The binder covers a mixed surface on a histidine phosphatase family protein from an Alphaproteobacteria bacterium. An acidic helix end leads into a loop bearing two isoleucines, flanked by neighbouring loops, charged strand residues and the target's N-terminus.

Target sequence: MKRLFLLRHAKASREEPGLNDRDRPLAERGRNDAARIGRLLHEEIYIPDTILCSTSVRTRETLELILPELSARPIVQYRSELYLAAAETILAAVRGARHEAGALMIVGHNPGLEDCARELVREPTGRRIRKRYATMTEKFPTCALAVIDFDVEHWSGVAANGGELEFFVRPKDLRDTQA

The starting minibinder, 63 residues long: MRSPEELERLFEEAFEEMRREYSDREGRRKFAHAFAQRVLEKSGRPPAFFFNFFRRLGKVVRQ

The two are predicted to dock like this:
Amino acid sequence: MKRLFLLRHAKASREEPGLNDRDRPLAERGRNDAARIGRLLHEEIYIPDTILCSTSVRTRETLELILPELSARPIVQYRSELYLAAAETILAAVRGARHEAGALMIVGHNPGLEDCARELVREPTGRRIRKRYATMTEKFPTCALAVIDFDVEHWSGVAANGGELEFFVRPKDLRDTQA
Amino acid sequence: MRSPEELERLFEEAFEEMRREYSDREGRRKFAHAFAQRVLEKSGRPPAFFFNFFRRLGKVVRQ
């Protein structure tokens, strides 16, 4: 059994003249949403043990706001190839993860992240999870989180349509109001 | 530290306590967090070592 968390960075500030895309920071709403996702991971006993994070400011800041909320400290690696990565690059990073990692998180960008999620998740049969699946395939907004389970011994066995959606949430699905 | 059988027993006792003593999800969450923290602190092992145990712990919280 392996568990994959796919997290899109939280809402970033607007583009500005002279500011490189890589350097765009989070917007205030994005900061609140990231902290909220961190609390959800804590509350639901979702414990990533390894995190691969894109090197952009918005992905780093998203992770920095999540880490204090987590139940345990993961191994964190910042990976430049994940910056605006296509789905196949994200999947290569997933398939290359150490087999000692049970719960792997990717903090990344669309469209590669949402394309990866759609490729990996098989269509569910249970009624409750069918709604979350439909929501995920419709839109993967900033700070959305997908939790995907694979019945494999090694990450190298992760394949298209091989994942079962365990959970999907958007910031707007959470009951907590921004403070 | 501990054999696989000892770890299984430790976690099974925690699952039973959660089911017996906590009727609501919030109580089970608080217990599960305290338990997981103690396991990590006392074992000195990385979280990855306990992945399957923590996955099962989360399932009991959400029941």

All structures and binding outcomes here are computed predictions, and none has been measured. Each trial alters the parent sequence, meaning the best design so far. Target residues are marked as such, and all others belong to the binder.

## Trial 1: Ala32Asn + Arg55Asn

Ala32 in helix 2 rests against target Ile45, and Arg55 in helix 3 against target Met1 and Arg3. What would you expect from asparagine at both positions?

Expect much weaker binding. The variant cannot be placed reliably on the target. A polar amide beside the isoleucine may be costly, as may shortening residue 55, but the two effects cannot be separated.

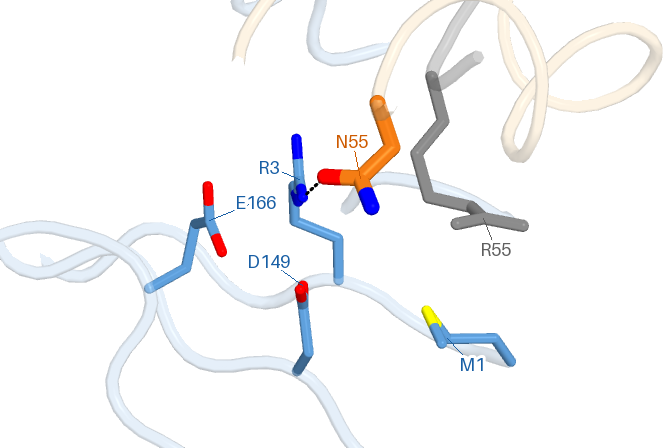
Arg55Asn near target Met1, Arg3, Asp149 and Glu166, with the old side chain gray, the new one orange and target residues blue. Only one of the repeated predictions is pictured each time, with dashes for its possible hydrogen bonds; some don't hold up in repeat predictions, and the text doesn't count them.

## Trial 2: Arg25Val + Asn52Leu

Arg25 in helix 2 grazes target Glu44, and Asn52 in helix 3 grazes target Met1. Is making both hydrophobic beneficial, detrimental or neutral?

Detrimental, in the prediction. Leu52 settles against target Met1, while Arg55 and Arg62 gain salt bridges to target Asp149 and Glu44, respectively. Losing a positive charge at position 25, or bringing Arg55 near the like-charged target Arg3, may outweigh these gains.

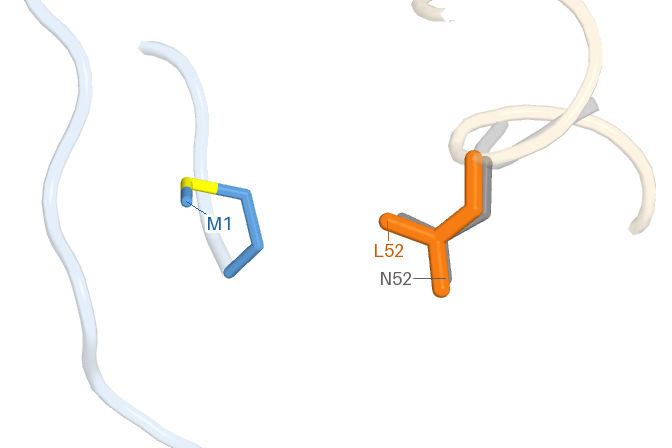
Asn52Leu beside target Met1.

## Trial 3: Phe51Asn

Phe51 in helix 3 nestles among target Met1, Lys2, Arg3, Gly102 and Ala103. Does Phe51Asn compromise recognition?

Yes, predicted recognition suffers. Asn51 hydrogen-bonds to the backbone of target Gly102 but loses the other neighbours. A small polar group apparently cannot replace the ring's broad packing surface.

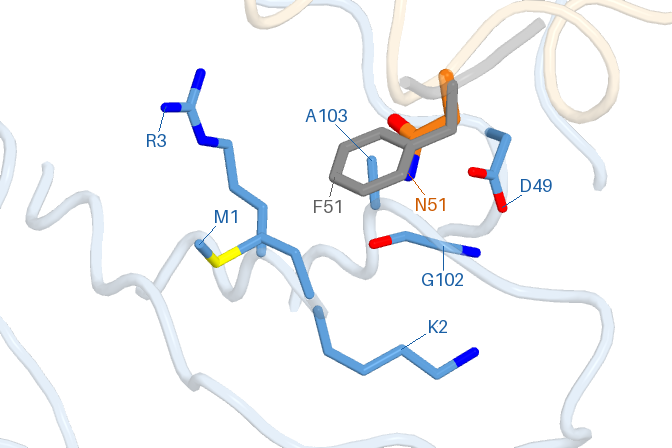
Phe51Asn with target Met1, Lys2, Arg3, Gly102 and Ala103.

## Trial 4: Arg25Asp + Phe54Met

Arg25 lies at the edge of target Glu44, and Phe54 in helix 3 leans on target Ile47. What should follow from aspartate and methionine in their places?

Expect far weaker binding, with no dependable modelled arrangement. Aspartate may repel the target's glutamate, and flexible methionine may cover the isoleucine less well than a ring. Either or both could be responsible.

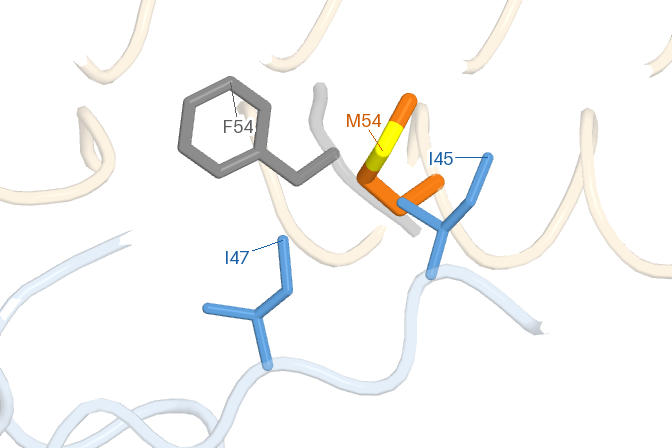
Phe54Met near target Ile45 and Ile47.

## Trial 5: Gln37Arg

Gln37 in helix 2 hydrogen-bonds to the backbone of target Ser71. Would you call Gln37Arg beneficial, detrimental or neutral?

Neutral, as modelled, so the parent sequence stays. Arg37 finds no lasting partner, which suggests that the original bond contributes little.

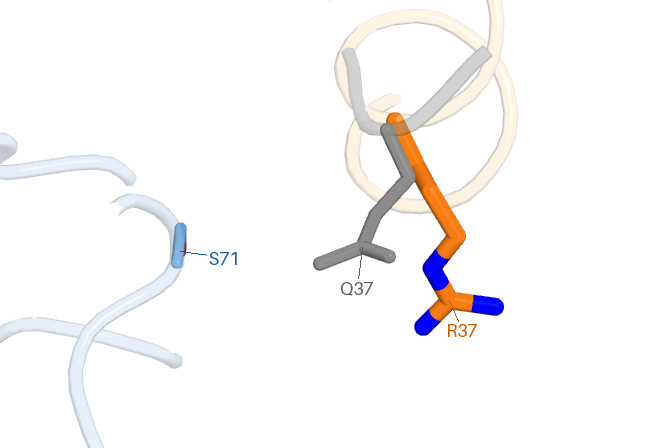
Gln37Arg near target Ser71.

## Trial 6: His33Asn

His33 in helix 2 hydrogen-bonds to target His42 and Ser71 and lies against target His42 and Ile45. Does His33Asn compromise recognition?

No, predicted recognition improves, and Asn33 enters the parent sequence. It keeps those contacts, including a bond to the backbone of target His42, while Leu40 now meets target Ala72. The smaller amide may supply the same bonds while letting the helix sit more snugly.

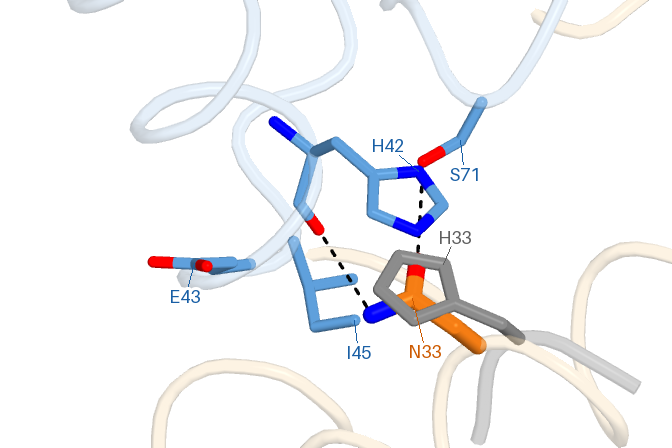
His33Asn among target His42, Glu43, Ile45 and Ser71.

## Trial 7: Arg25Ser

Arg25 still only brushes target Glu44. What would you expect from Arg25Ser alone?

Expect weaker binding. Ser25 makes no persistent contact. Charges attract over a distance, so arginine may help near this acidic patch even without close contact. That fits the earlier valine and aspartate variants too.

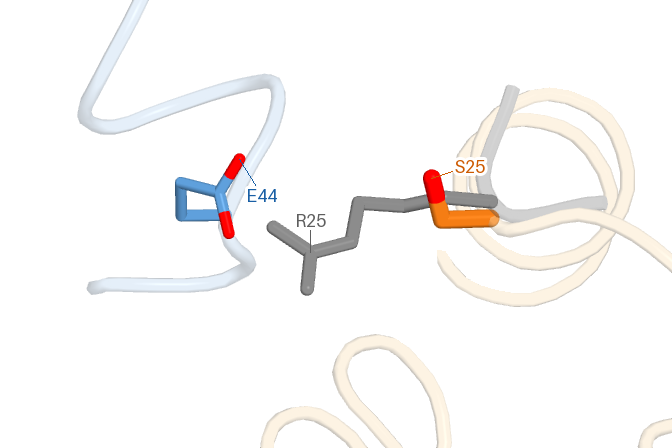
Arg25Ser near target Glu44.

## Trial 8: Phe49Tyr + Arg55Tyr

In helix 3, Phe49 has no regular target partner, while Arg55 lies against target Met1 and Arg3. Is tyrosine at both positions beneficial, detrimental or neutral?

Beneficial, by prediction, and both are carried forward. Tyr55 keeps the packing, extends it to target Asp149 and hydrogen-bonds to that residue. Leu57 also reaches target Ile45. Tyr49 stays uninvolved, so Tyr55, which also removes a positive charge beside target Arg3, is the likelier contributor, although neither substitution is tested alone.

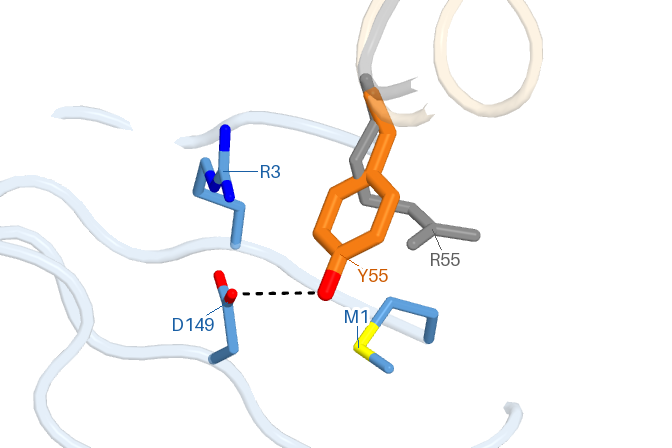
Arg55Tyr with target Met1, Arg3 and Asp149.

## Trial 9: Ala36Val

Ala36 in helix 2 has no sustained contact with the target. Does Ala36Val compromise recognition?

No, predicted recognition is essentially unaffected, and alanine stays. Val36 reaches target Ile47, while Val61 replaces Leu57 against target Ile45. The hydrophobic packing seems to be rearranged without net benefit.

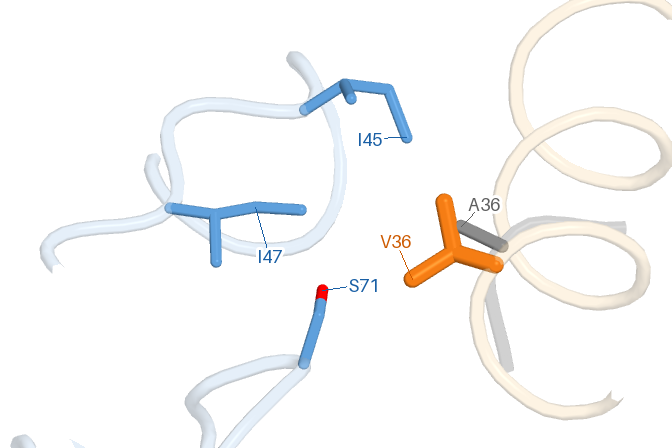
Ala36Val near target Ile45, Ile47 and Ser71.

## Trial 10: Arg29Ala

Arg29 in helix 2 lies along target Glu43 and forms a salt bridge with target Glu44. What would you expect from trimming it to alanine?

Expect stronger binding, and Ala29 joins the parent sequence. It only skims target Glu43 and Ile45, and Val61 gains contact with that isoleucine as Asn33 loses it. The contacts do not clearly explain the gain. Perhaps confining the long arginine costs more than its salt bridge returns.

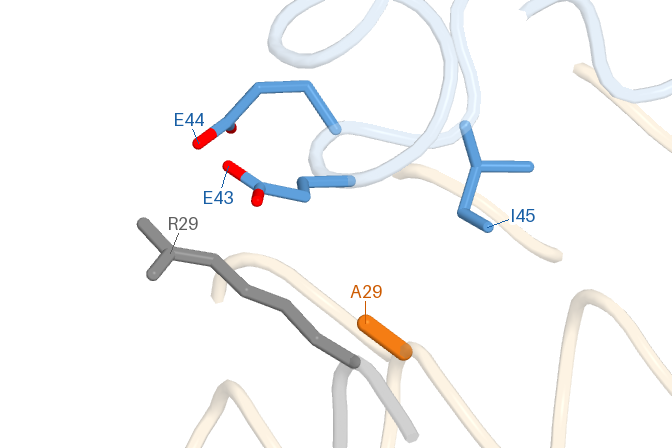
Arg29Ala beside target Glu43, Glu44 and Ile45.

## Trial 11: Pro47Ala

Pro47, early in helix 3, sits against target Ala72. Is Pro47Ala beneficial, detrimental or neutral?

Neutral in the computation, and proline is retained. Ala47 makes only glancing contact with target Asp49 and Ala72, so the proline's packing appears dispensable.

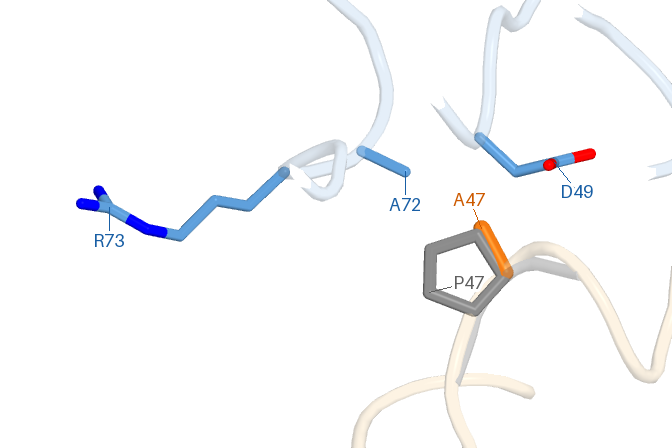
Pro47Ala near target Asp49, Ala72 and Arg73.

## Trial 12: Gln37Lys

In the current parent sequence, Gln37 no longer holds a target partner. Does Gln37Lys compromise recognition?

No, modelled recognition is about the same, and glutamine stays. Lys37 is equally unengaged, and Tyr55 loses its packing with target Asp149 at little apparent cost. As with arginine, position 37 seems tolerant.

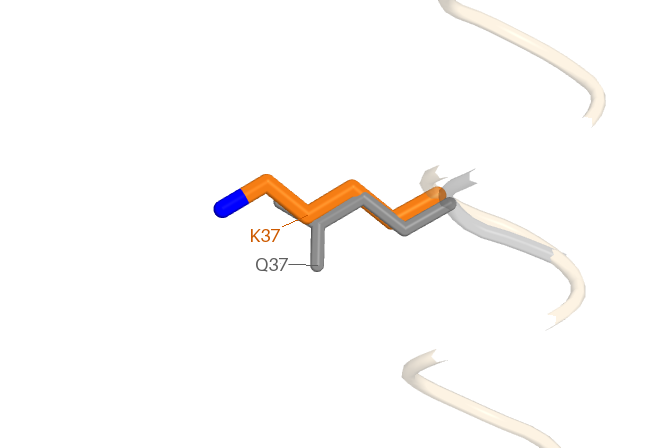
Gln37Lys, with no target residue near enough to draw.

## Trial 13: Ala48Ser + Phe51Asn

Ala48 in helix 3 touches target Asp49, and Phe51 spans the target's first three residues and its Gly102 and Ala103. What would you expect from making both polar?

Expect much weaker binding. No trustworthy placement emerges. Phe51Asn was already unfavorable alone, and serine may add to the damage, though the parent sequence has also changed since then.

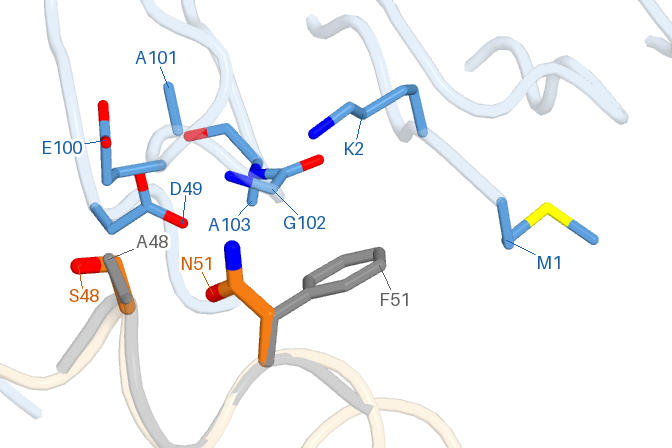
Ala48Ser + Phe51Asn laid onto the earlier design's pose, near target Met1, Lys2, Asp49 and Glu100 through Ala103.

## Trial 14: Ala48Gly + Arg62His

Ala48 meets target Asp49. Arg62, late in helix 3, forms a salt bridge with target Glu166, bonds to the backbone of target Glu44 and rests on target Tyr46, close to target Arg3. Is this pair of substitutions beneficial, detrimental or neutral?

Detrimental, as predicted. His62 engages only target Glu44, leaving target Glu166 to Lys59. Gly48 scarcely reaches the target, Pro47 leaves target Ala72, and Tyr55 leaves target Asp149. Histidine lacks arginine's reach and glycine can loosen a helix, so both may contribute.

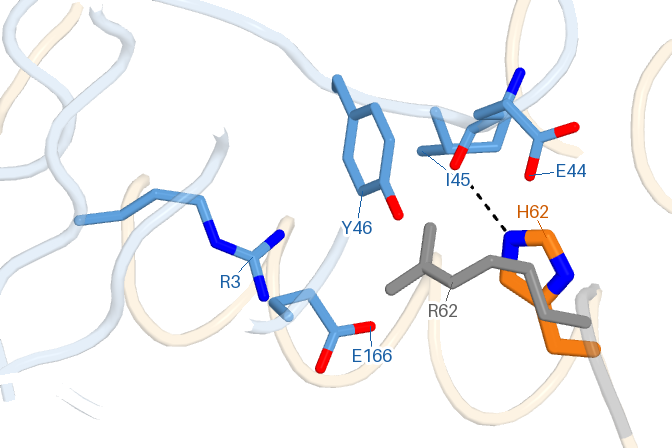
Arg62His with target Arg3, Glu44, Tyr46 and Glu166.

## Trial 15: Ala36Val

Ala36 still lacks a stable contact, but the parent sequence now carries Ala29. Does Ala36Val compromise recognition in this setting?

No, predicted recognition is roughly unchanged, and valine is not adopted. It again meets target Ile47 while Leu57 leaves target Ile45, plausibly an even trade.

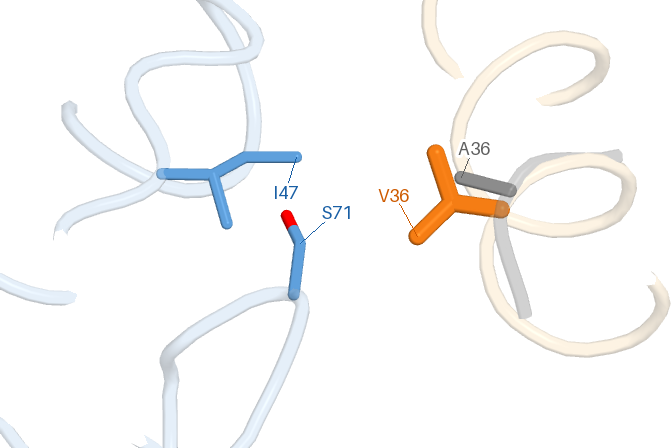
Ala36Val near target Ile47 and Ser71.

## Trial 16: Phe54Tyr + Tyr55Leu

Phe54 covers target Ile47, while Tyr55 contacts target Met1, Arg3 and Asp149. What would you expect from tyrosine at 54 and leucine at 55?

Expect weaker binding. Tyr54 still covers the isoleucine, and Arg62 gains a salt bridge to target Glu44. Leu55 keeps target Met1 and Arg3 but loses both packing and hydrogen bonding with target Asp149. That loss is a plausible cause, though the new hydroxyl at 54 could also matter.

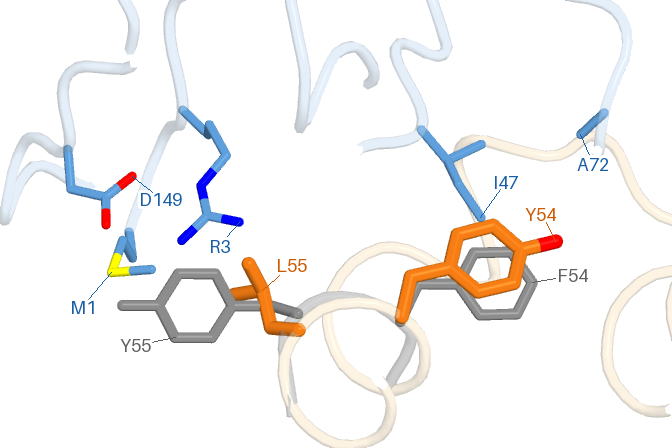
Phe54Tyr + Tyr55Leu with target Met1, Arg3, Ile47 and Asp149.

## Trial 17: Asn33Gln

Asn33 lies against target His42 and hydrogen-bonds to it and to target Ser71. Is lengthening it to glutamine beneficial, detrimental or neutral?

Strongly detrimental, in the prediction. Gln33 touches target His42, Glu43 and Ile45 but exchanges the original hydrogen bonds for bonding to the backbone of target Glu43. Val61 leaves target Ile45, and new salt bridges from Lys59 and Arg62 do not compensate. The extra methylene probably carries the amide past partners that both histidine and asparagine can engage.

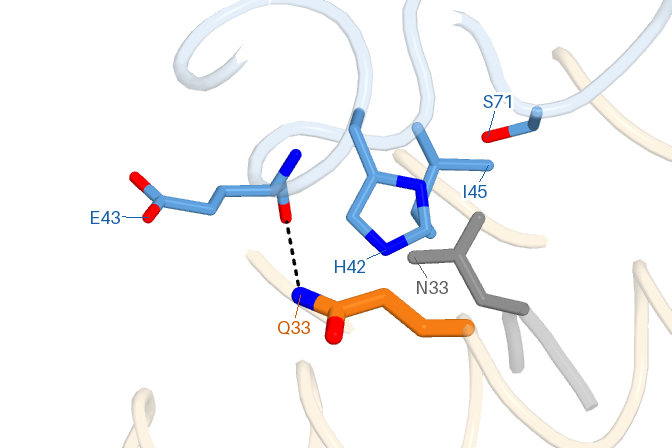
Asn33Gln among target His42, Glu43, Ile45 and Ser71.

## What the predictions favor

The best design carries Arg29Ala + His33Asn + Phe49Tyr + Arg55Tyr. It is predicted to be far better than the start, with a confidently modelled interface.

Final sequence: MRSPEELERLFEEAFEEMRREYSDREGRAKFANAFAQRVLEKSGRPPAYFFNFFYRLGKVVRQ

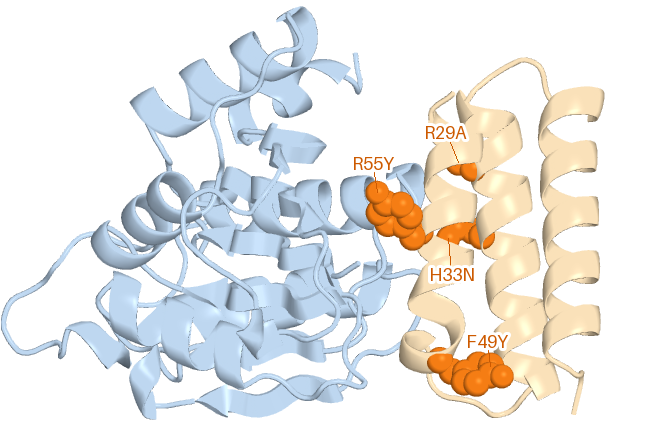
The final complex, with the target pale blue, the binder pale orange and the side chains that differ from the start as orange spheres.

On helix 2, the predictions favor a compact hydrogen-bonding asparagine at 33, facing target His42 and Ser71, and alanine over arginine at 29. They also favor arginine at 25, which forms a salt bridge with target Glu44 in the final model.

On helix 3, they favor phenylalanine at 51 against the target's N-terminus. Paired substitutions suggest, less firmly, tyrosine at 55 for target Asp149, phenylalanine at 54 for target Ile47, alanine at 48 beside target Asp49 and arginine at 62 for target Glu166. Ala32, Leu57 and Val61 give target Ile45 a nonpolar surround, while positions 36, 37 and 47 tolerate the substitutions tried.

The predictions argue against glutamine at 33, a small polar residue at 51 and removing the positive charge at 25. They also warn against adding salt bridges at the expense of packing or well-placed hydrogen bonds.